A minibinder at a tyrosine on the surface of a Dialister phosphatase

A tyrosine stands out at this site on a protein-tyrosine-phosphatase from Dialister, in a short helix beside a tryptophan and close to several acidic side chains. The binder is an 89-residue miniprotein. All structures and binding effects described here come from computation, and none has been measured.

Target sequence: MTMQNHEDKLHILFICHGNICRSPMAEMIMKDMVRQRGLDGKYEISSMAATTEEVGHDIYPPAQRTLAAHHIPFTKRRAALMTRKDYEEADYVIAMDEENLDDLSRLTQGDPEKKISRLLDWAGETRDVADPWYTGNFEKTYEDIAKGCRAVLEKLS

Starting binder sequence: MRPLTDEEIRRLLREHGPRMRVEDGGEFDEEGAEEVVREFLRELFRDHPDAAEDEIARRLRRVLREHGYPITRRDMRDFLEEFKEELFR

Structure prediction before any mutation:
């Protein structure tokens, strides 16, 4: 009997500017969705930053409150910059806005494995997930992220 | 979204300008920063008239940094917040 290698999971890596609001929200929402569908054995889900500005910080408290209000489980974790190894190990790298896409293009020298996309494009909408750091509207950001995550799962499952 | 007057731009920069660091720790060049913001708004209204407030903040922060007026995301949020309601009415 050949043991199944856990590295055969589809690796989804969510990216936002600082990895304290949008991308950790997407990570926790997607983890909850895959668990509820019995798919947690098929996906490896993580999130990282496109910049170093918030490295080491936990999920921003308003984002935590929004996840809690929607009954999305989350644990403490620290913002981390995406490395070349992280890019290489991911099957999909999913950004929140155009600035993330520009930063990722620079960090990856042009996305040579062609695995970078923007979240809401998966739902057929050519627009950004707004940065709640500026908008203050964490509920709208949650709704957009949930829509995008649902679309990703529908297309990959 | 509506254009800010020159007086509104100057007022914003006087309040938040000391938080912007100039190269080599020199004094904040309020007049130079005003021109950068004014040109930014001119281009924004021409090229991105439907830009959302977070897009505006990101773009302005980038332009300011590129012209020697680096500003943190925290200070950028405070910078925009005072005119947020008027900018988007």
């Amino acid at each position: 009997m050949t043991m199944q290698n856990h590295e055969d999971k589809l690796h989804i890596l969510f990216i936002c500017h600082g990895n304290i609001c949008r991308s950790p929200m997407a990570e926790m929402i997607m983890k909850d969705m895959v668990r509820q569908r019995g798919l947690d054995g098929k996906y490896e889900i993580s999130s990282m930053a496109a910049t170093t500005e918030e490295v080491g910080h936990d999920i921003y408290p308003p984002a935590q409150r929004t996840l809690a209000a929607h009954h999305i489980p989350f644990t403490k974790r620290r913002a981390a910059l995406m490395t070349r190894k992280d890019y290489e190990e991911a099957d999909y790298v999913i950004a929140m806005d155009e600035e993330n896409l520009d930063d990722l293009s620079r960090l990856t020298q042009g996305d040579p494995e062609k695995k970078i996309s923007r979240l809401l494009d998966w739902a057929g909408e050519t627009r950004d997930v707004a940065d709640p750091w500026y908008t203050g509207n964490f509920e709208k950001t949650y709704e957009d992220i949930a829509k995008g995550c649902r679309a990703v799962l529908e297309k990959l499952s | 979204m509506r254009p800010l007057t020159d007086e509104e731009i100057r007022r914003l920069l006087r309040e938040h300008g000391p938080r912007m660091r100039v190269e080599d720790g020199g004094e904040f060049d309020e007049e130079g920063a005003e021109e950068v913001v004014r040109e930014f708004l001119r281009e924004l209204f021409r090229d991105h008239p439907d830009a959302a407030e977070d897009e505006i903040a990101r773009r302005l922060r980038r332009v300011l940094r590129e012209h020697g007026y680096p500003i943190t995301r925290r200070d950028m949020r405070d910078f925009l917040e005072e005119f947020k309601e008027e900018l988007f009415r």

At the start, binder helices 3 and 4 meet the target around that tyrosine, Tyr134, and its neighbour Trp133. Each variant is built on the current lead and compared with it, beginning with the starting binder.

With Arg58→Lys + Glu81→Ile, predicted affinity is higher. In helix 3, Arg58 forms salt bridges to target Asp97 and Asp128. Lysine keeps the bridge to Asp97 and the packing against target Glu99, gives up Asp128 and reaches Tyr134, though it lies near the positive target Arg22. Position 81, in helix 4, has no lasting target contact before or after. Neither replacement can be credited alone, and both go into the current lead.

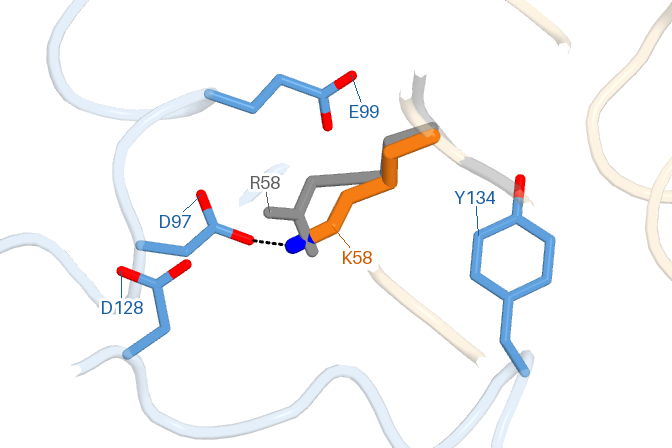
Arg58→Lys with target Asp97, Glu99, Asp128 and Tyr134, showing the old side chain in gray, the new one in orange and target residues in blue. These views use one predicted model apiece and draw its polar contacts as dashes; some don't hold up in repeat predictions, and the text doesn't count them.

Ile81→His leaves predicted binding essentially unchanged. Neither side chain engages the target consistently, which may explain the tolerance. Elsewhere, binder Asp54 stops packing on target Asp131 and binder Arg74 leaves Trp133, at no evident net cost. Ile81 stays.

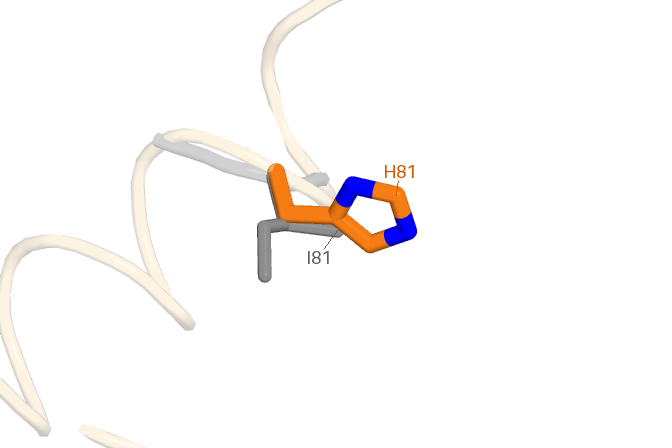
Ile81→His, with no target residue near enough to draw.

For Asp54→Asn, the predicted effect is strongly negative. The helix 3 aspartate nestles against target Ala130, Asp131, Tyr134 and Thr135 and hydrogen-bonds to the Asp131 backbone. With asparagine, the binder has no reliable placement. The side chains are nearly the same size, so the charged carboxylate probably matters, perhaps as a stronger acceptor for a backbone NH. Asp54 is retained.

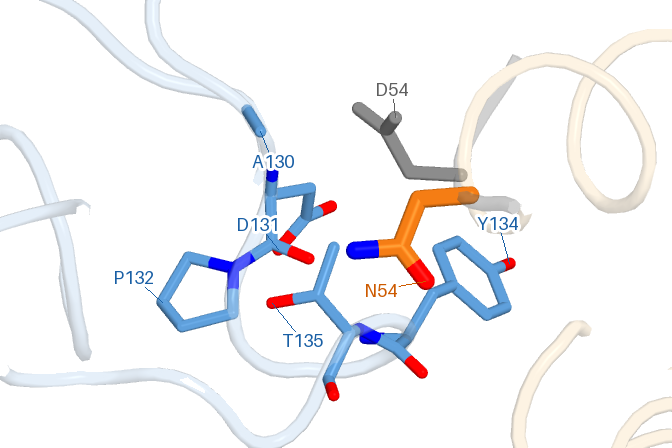
Asp54→Asn laid onto the earlier design's pose, with target Ala130, Asp131, Pro132, Tyr134 and Thr135.

Met76→Arg gives much lower predicted affinity. Methionine in helix 4 lies against target Tyr134, whereas the arginine variant yields no dependable complex. A charged group may be hard to accommodate in this nonpolar contact, and the lead keeps Met76.

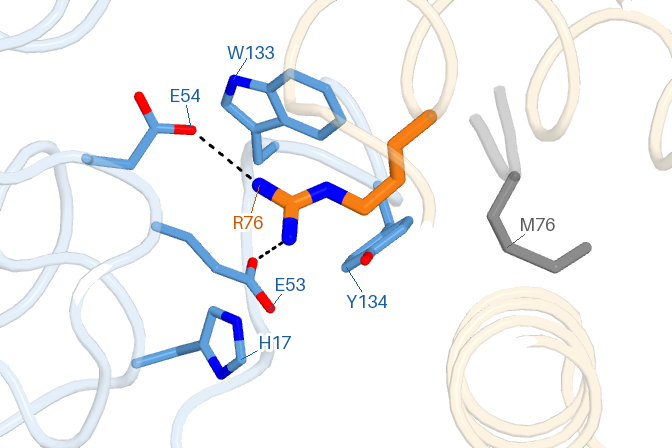
Met76→Arg with target His17, Glu53, Glu54, Trp133 and Tyr134.

Predicted binding after Lys58→Asn is sharply reduced, and the variant is dropped. Its binding geometry is uncertain. Short, neutral asparagine cannot reproduce the lysine's salt bridge to target Asp97, which suggests that this acidic patch needs the reach and positive charge shared by lysine and arginine.

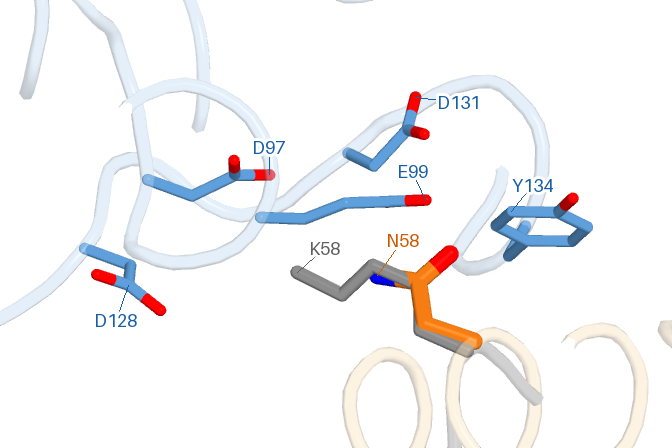
Lys58→Asn with target Asp97, Glu99, Asp128, Asp131 and Tyr134.

Ala57→Trp + Arg73→His has a large negative predicted effect. In the lead, Ala57 of helix 3 touches target Tyr134. Arg73 of helix 4 rests on target His17, Trp133 and Tyr134, pairs with Asp131 and makes a backbone hydrogen bond with Trp133. The variant cannot be placed with confidence. Tryptophan may crowd the tyrosine, or histidine may fall short of the arginine's partners, but the two effects cannot be separated. Neither replacement is kept.

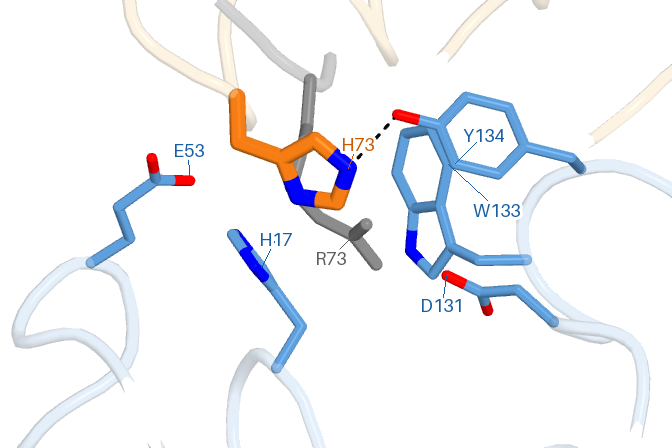
Arg73→His with target His17, Glu53, Asp131, Trp133 and Tyr134.

Leu80→Phe improves predicted binding. Both helix 4 side chains pack against target Tyr134, and the aromatic ring plausibly offers it a broader surface. The surroundings also adjust: binder Lys84 gains a hydrogen bond to the Tyr134 backbone, binder Arg73 and Arg77 no longer lean on that tyrosine, and binder Asp54 comes near the like-charged target Asp97. Phe80 joins the current lead.

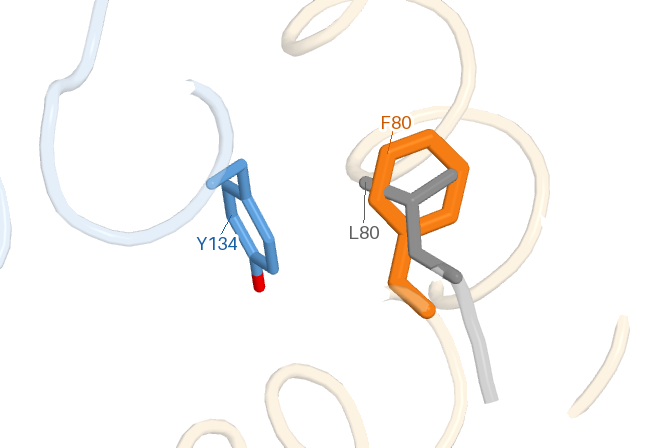
Leu80→Phe with target Tyr134.

With Arg73→Tyr, the predicted effect is positive. Arginine bridges to target Asp131 but, in the current lead, also sits near the positive target Arg22. Tyrosine hydrogen-bonds to Asp131 instead and keeps the contacts with His17 and Trp133, including the backbone hydrogen bond. It adds packing on target Glu54 and Tyr134 and a backbone hydrogen bond with target Glu53, while the binder's own Glu53 loosens from target Thr135. A neutral ring with a polar tip seems to fill this space without the repulsion. The variant becomes the current lead.

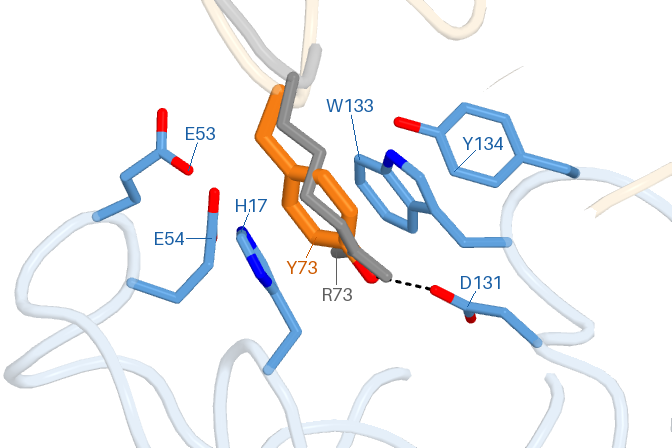
Arg73→Tyr with target His17, Glu53, Glu54, Asp131, Trp133 and Tyr134.

On this lead, Ile81→His produces about the same predicted affinity. Histidine now hydrogen-bonds to the backbone of target Trp133, where isoleucine makes no persistent contact. The bond brings no clear gain, possibly because it only replaces one to water. Ile81 remains.

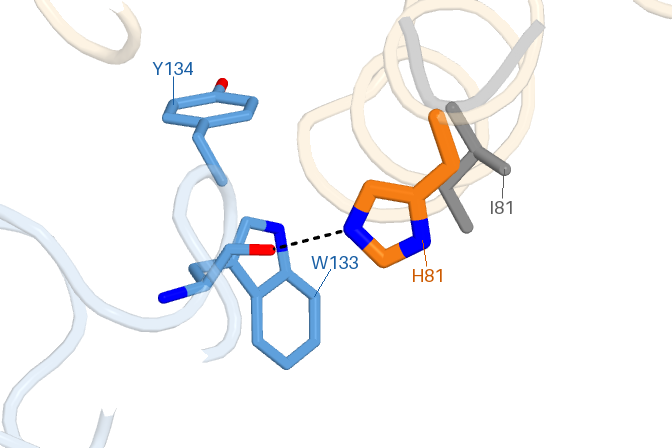
Ile81→His with target Trp133 and Tyr134.

Ile56→Val + Ile81→His lowers predicted affinity and is set aside. His81 again reaches the target Trp133 backbone, while position 56 in helix 3 has no regular target contact with either side chain. Binder Asp54 is no longer close to target Asp97. Since histidine alone is neutral, suspicion falls on valine, though the contacts do not explain the loss.

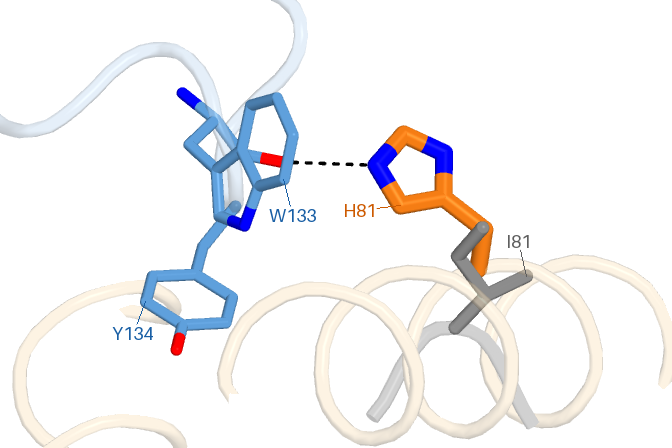
Ile81→His with target Trp133 and Tyr134.

Under Met76→Leu, predicted binding is greatly reduced. Methionine's contact with target Tyr134 gives way to an uncertain arrangement of the whole complex. Leucine is also nonpolar, so charge cannot account for both replacements tried here. The slim, flexible methionine may fit a space that suits neither a branched side chain nor a longer, charged one. Met76 stays.

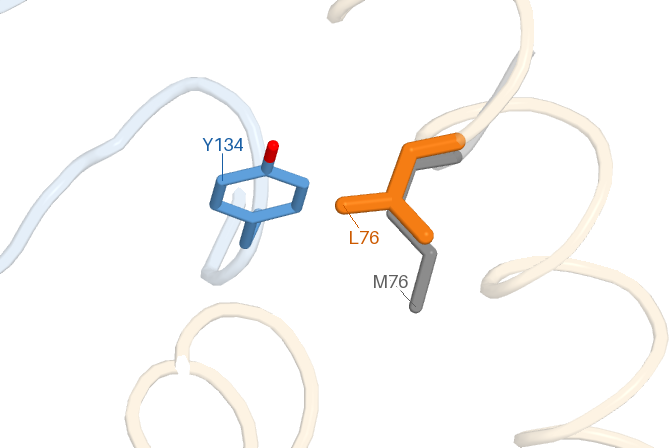
Met76→Leu with target Tyr134.

Ile56→Val on its own has a strongly negative predicted effect. Neither residue holds a contact with the target, yet nearby binder Asp54 loses its packing on target Asp131 and its proximity to Asp97. Removing a methyl group may disturb how the binder supports helix 3. This fits the loss in the paired variant, although why that loss is smaller is unclear. The lead keeps Ile56.

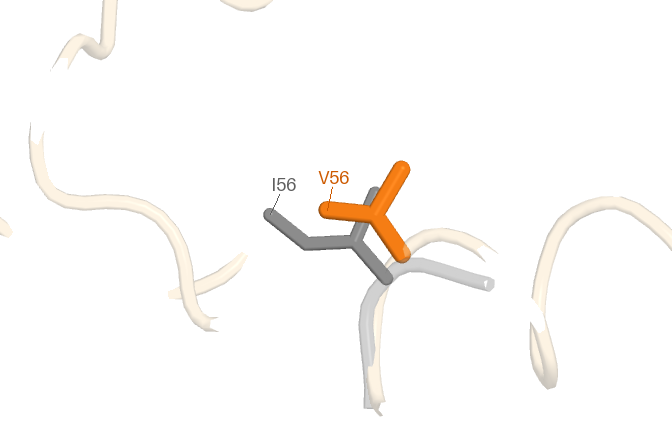
Ile56→Val, with no target residue within drawing range.

Predicted affinity with Phe80→Met is lower. Methionine still packs on target Tyr134, so the difference presumably lies in the quality of that contact. Both leucine and methionine fall behind phenylalanine, pointing to a preference for an aromatic ring. Phe80 is retained.

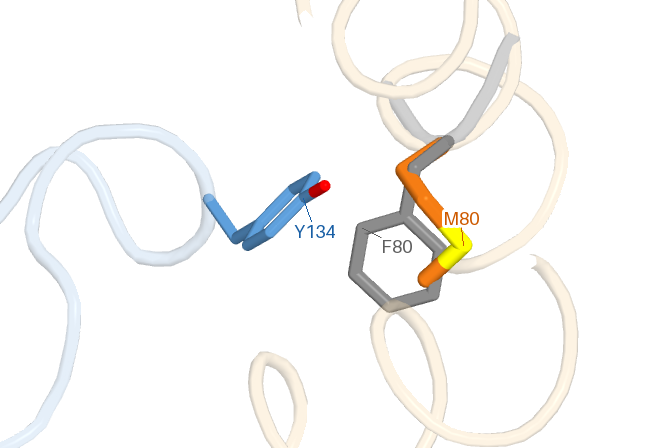
Phe80→Met with target Tyr134.

Arg77→Tyr reduces predicted binding. The helix 4 arginine lies against target Trp133 and hydrogen-bonds to target Tyr60. Tyrosine preserves the packing but loses the hydrogen bond, a likely source of the decline. Arg77 remains in the lead.

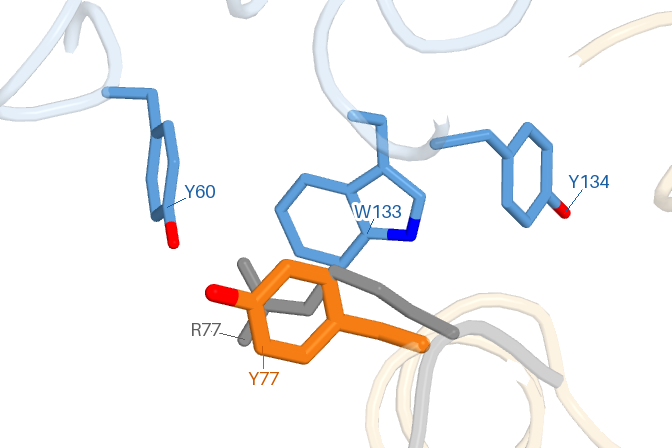
Arg77→Tyr with target Tyr60, Trp133 and Tyr134.

For Asp54→Thr, predicted affinity is far lower, and the replacement is discarded. No trustworthy pose emerges to compare with the aspartate's fit against target Ala130, Asp131, Tyr134 and Thr135. Like asparagine, threonine is polar but uncharged, which supports a need for the carboxylate at the Asp131 backbone, even with target Asp97 close by.

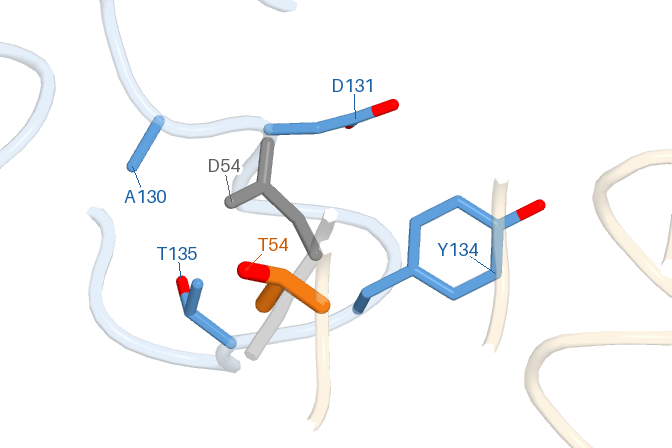
Asp54→Thr with target Ala130, Asp131, Tyr134 and Thr135.

Glu53→Lys in binder helix 3 greatly reduces predicted binding. The glutamate only grazes target Tyr134 and Thr135, and lysine makes no sustained contact. So slight a change in contacts does not explain the drop, although reversing the charge could upset electrostatics within the binder. Glu53 stays.

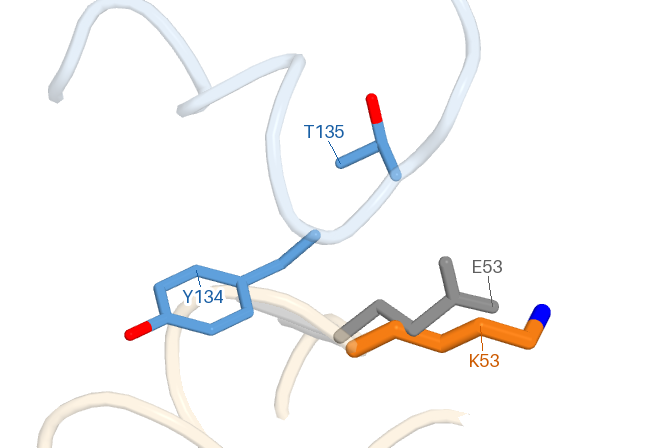
Binder Glu53→Lys with target Tyr134 and Thr135.

The predicted effect of Glu53→Val + Thr72→His is strongly negative. Valine just brushes target Tyr134 and no longer meets Thr135. In the binder loop before helix 4, histidine loses the faint contact Thr72 has with target Glu53. Binder Arg77 also loses its hydrogen bond to target Tyr60. Either replacement could be responsible, though both variants lacking binder Glu53 fare poorly. The current lead is unchanged.

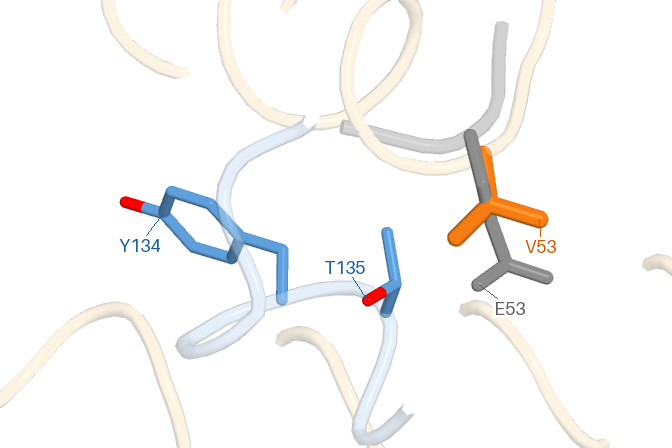
Binder Glu53→Val with target Tyr134 and Thr135.

The best design overall carries Arg58→Lys + Arg73→Tyr + Leu80→Phe + Glu81→Ile. Its predicted affinity is much higher than that of the starting binder, and its interface is modelled with confidence.

Final binder sequence: MRPLTDEEIRRLLREHGPRMRVEDGGEFDEEGAEEVVREFLRELFRDHPDAAEDEIAKRLRRVLREHGYPITYRDMRDFFIEFKEELFR

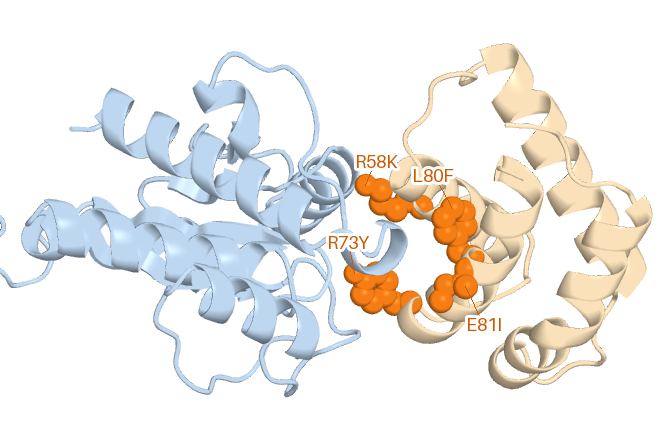
The whole final complex, with the target in pale blue, the binder in pale orange and side chains that differ from the start as orange spheres.

The predictions favor a binder that closely surrounds target Tyr134, with methionine at binder position 76 and an aromatic ring at 80. Binder Ala57 and the Lys84 hydrogen bond complete that enclosure, though neither is tested alone. At 73 they favor a neutral tyrosine that packs on Trp133 and Tyr134 and hydrogen-bonds to target Asp131. The polar anchors are a carboxylate at 54 for the Asp131 backbone, a long positive side chain at 58 for target Asp97, and arginine at 77 for Trp133 and target Tyr60. Binder Arg61 and Arg74 pair with target Glu53 and Glu54, respectively, but are not varied.

The predictions argue against neutralizing binder position 54 or 58, putting leucine or arginine at 76, and giving up the ring at 80 or the hydrogen bond from 77. Position 81 accepts isoleucine or histidine about equally. They also favor keeping binder Glu53 and Ile56, which appear to matter despite having little or no direct contact with the target.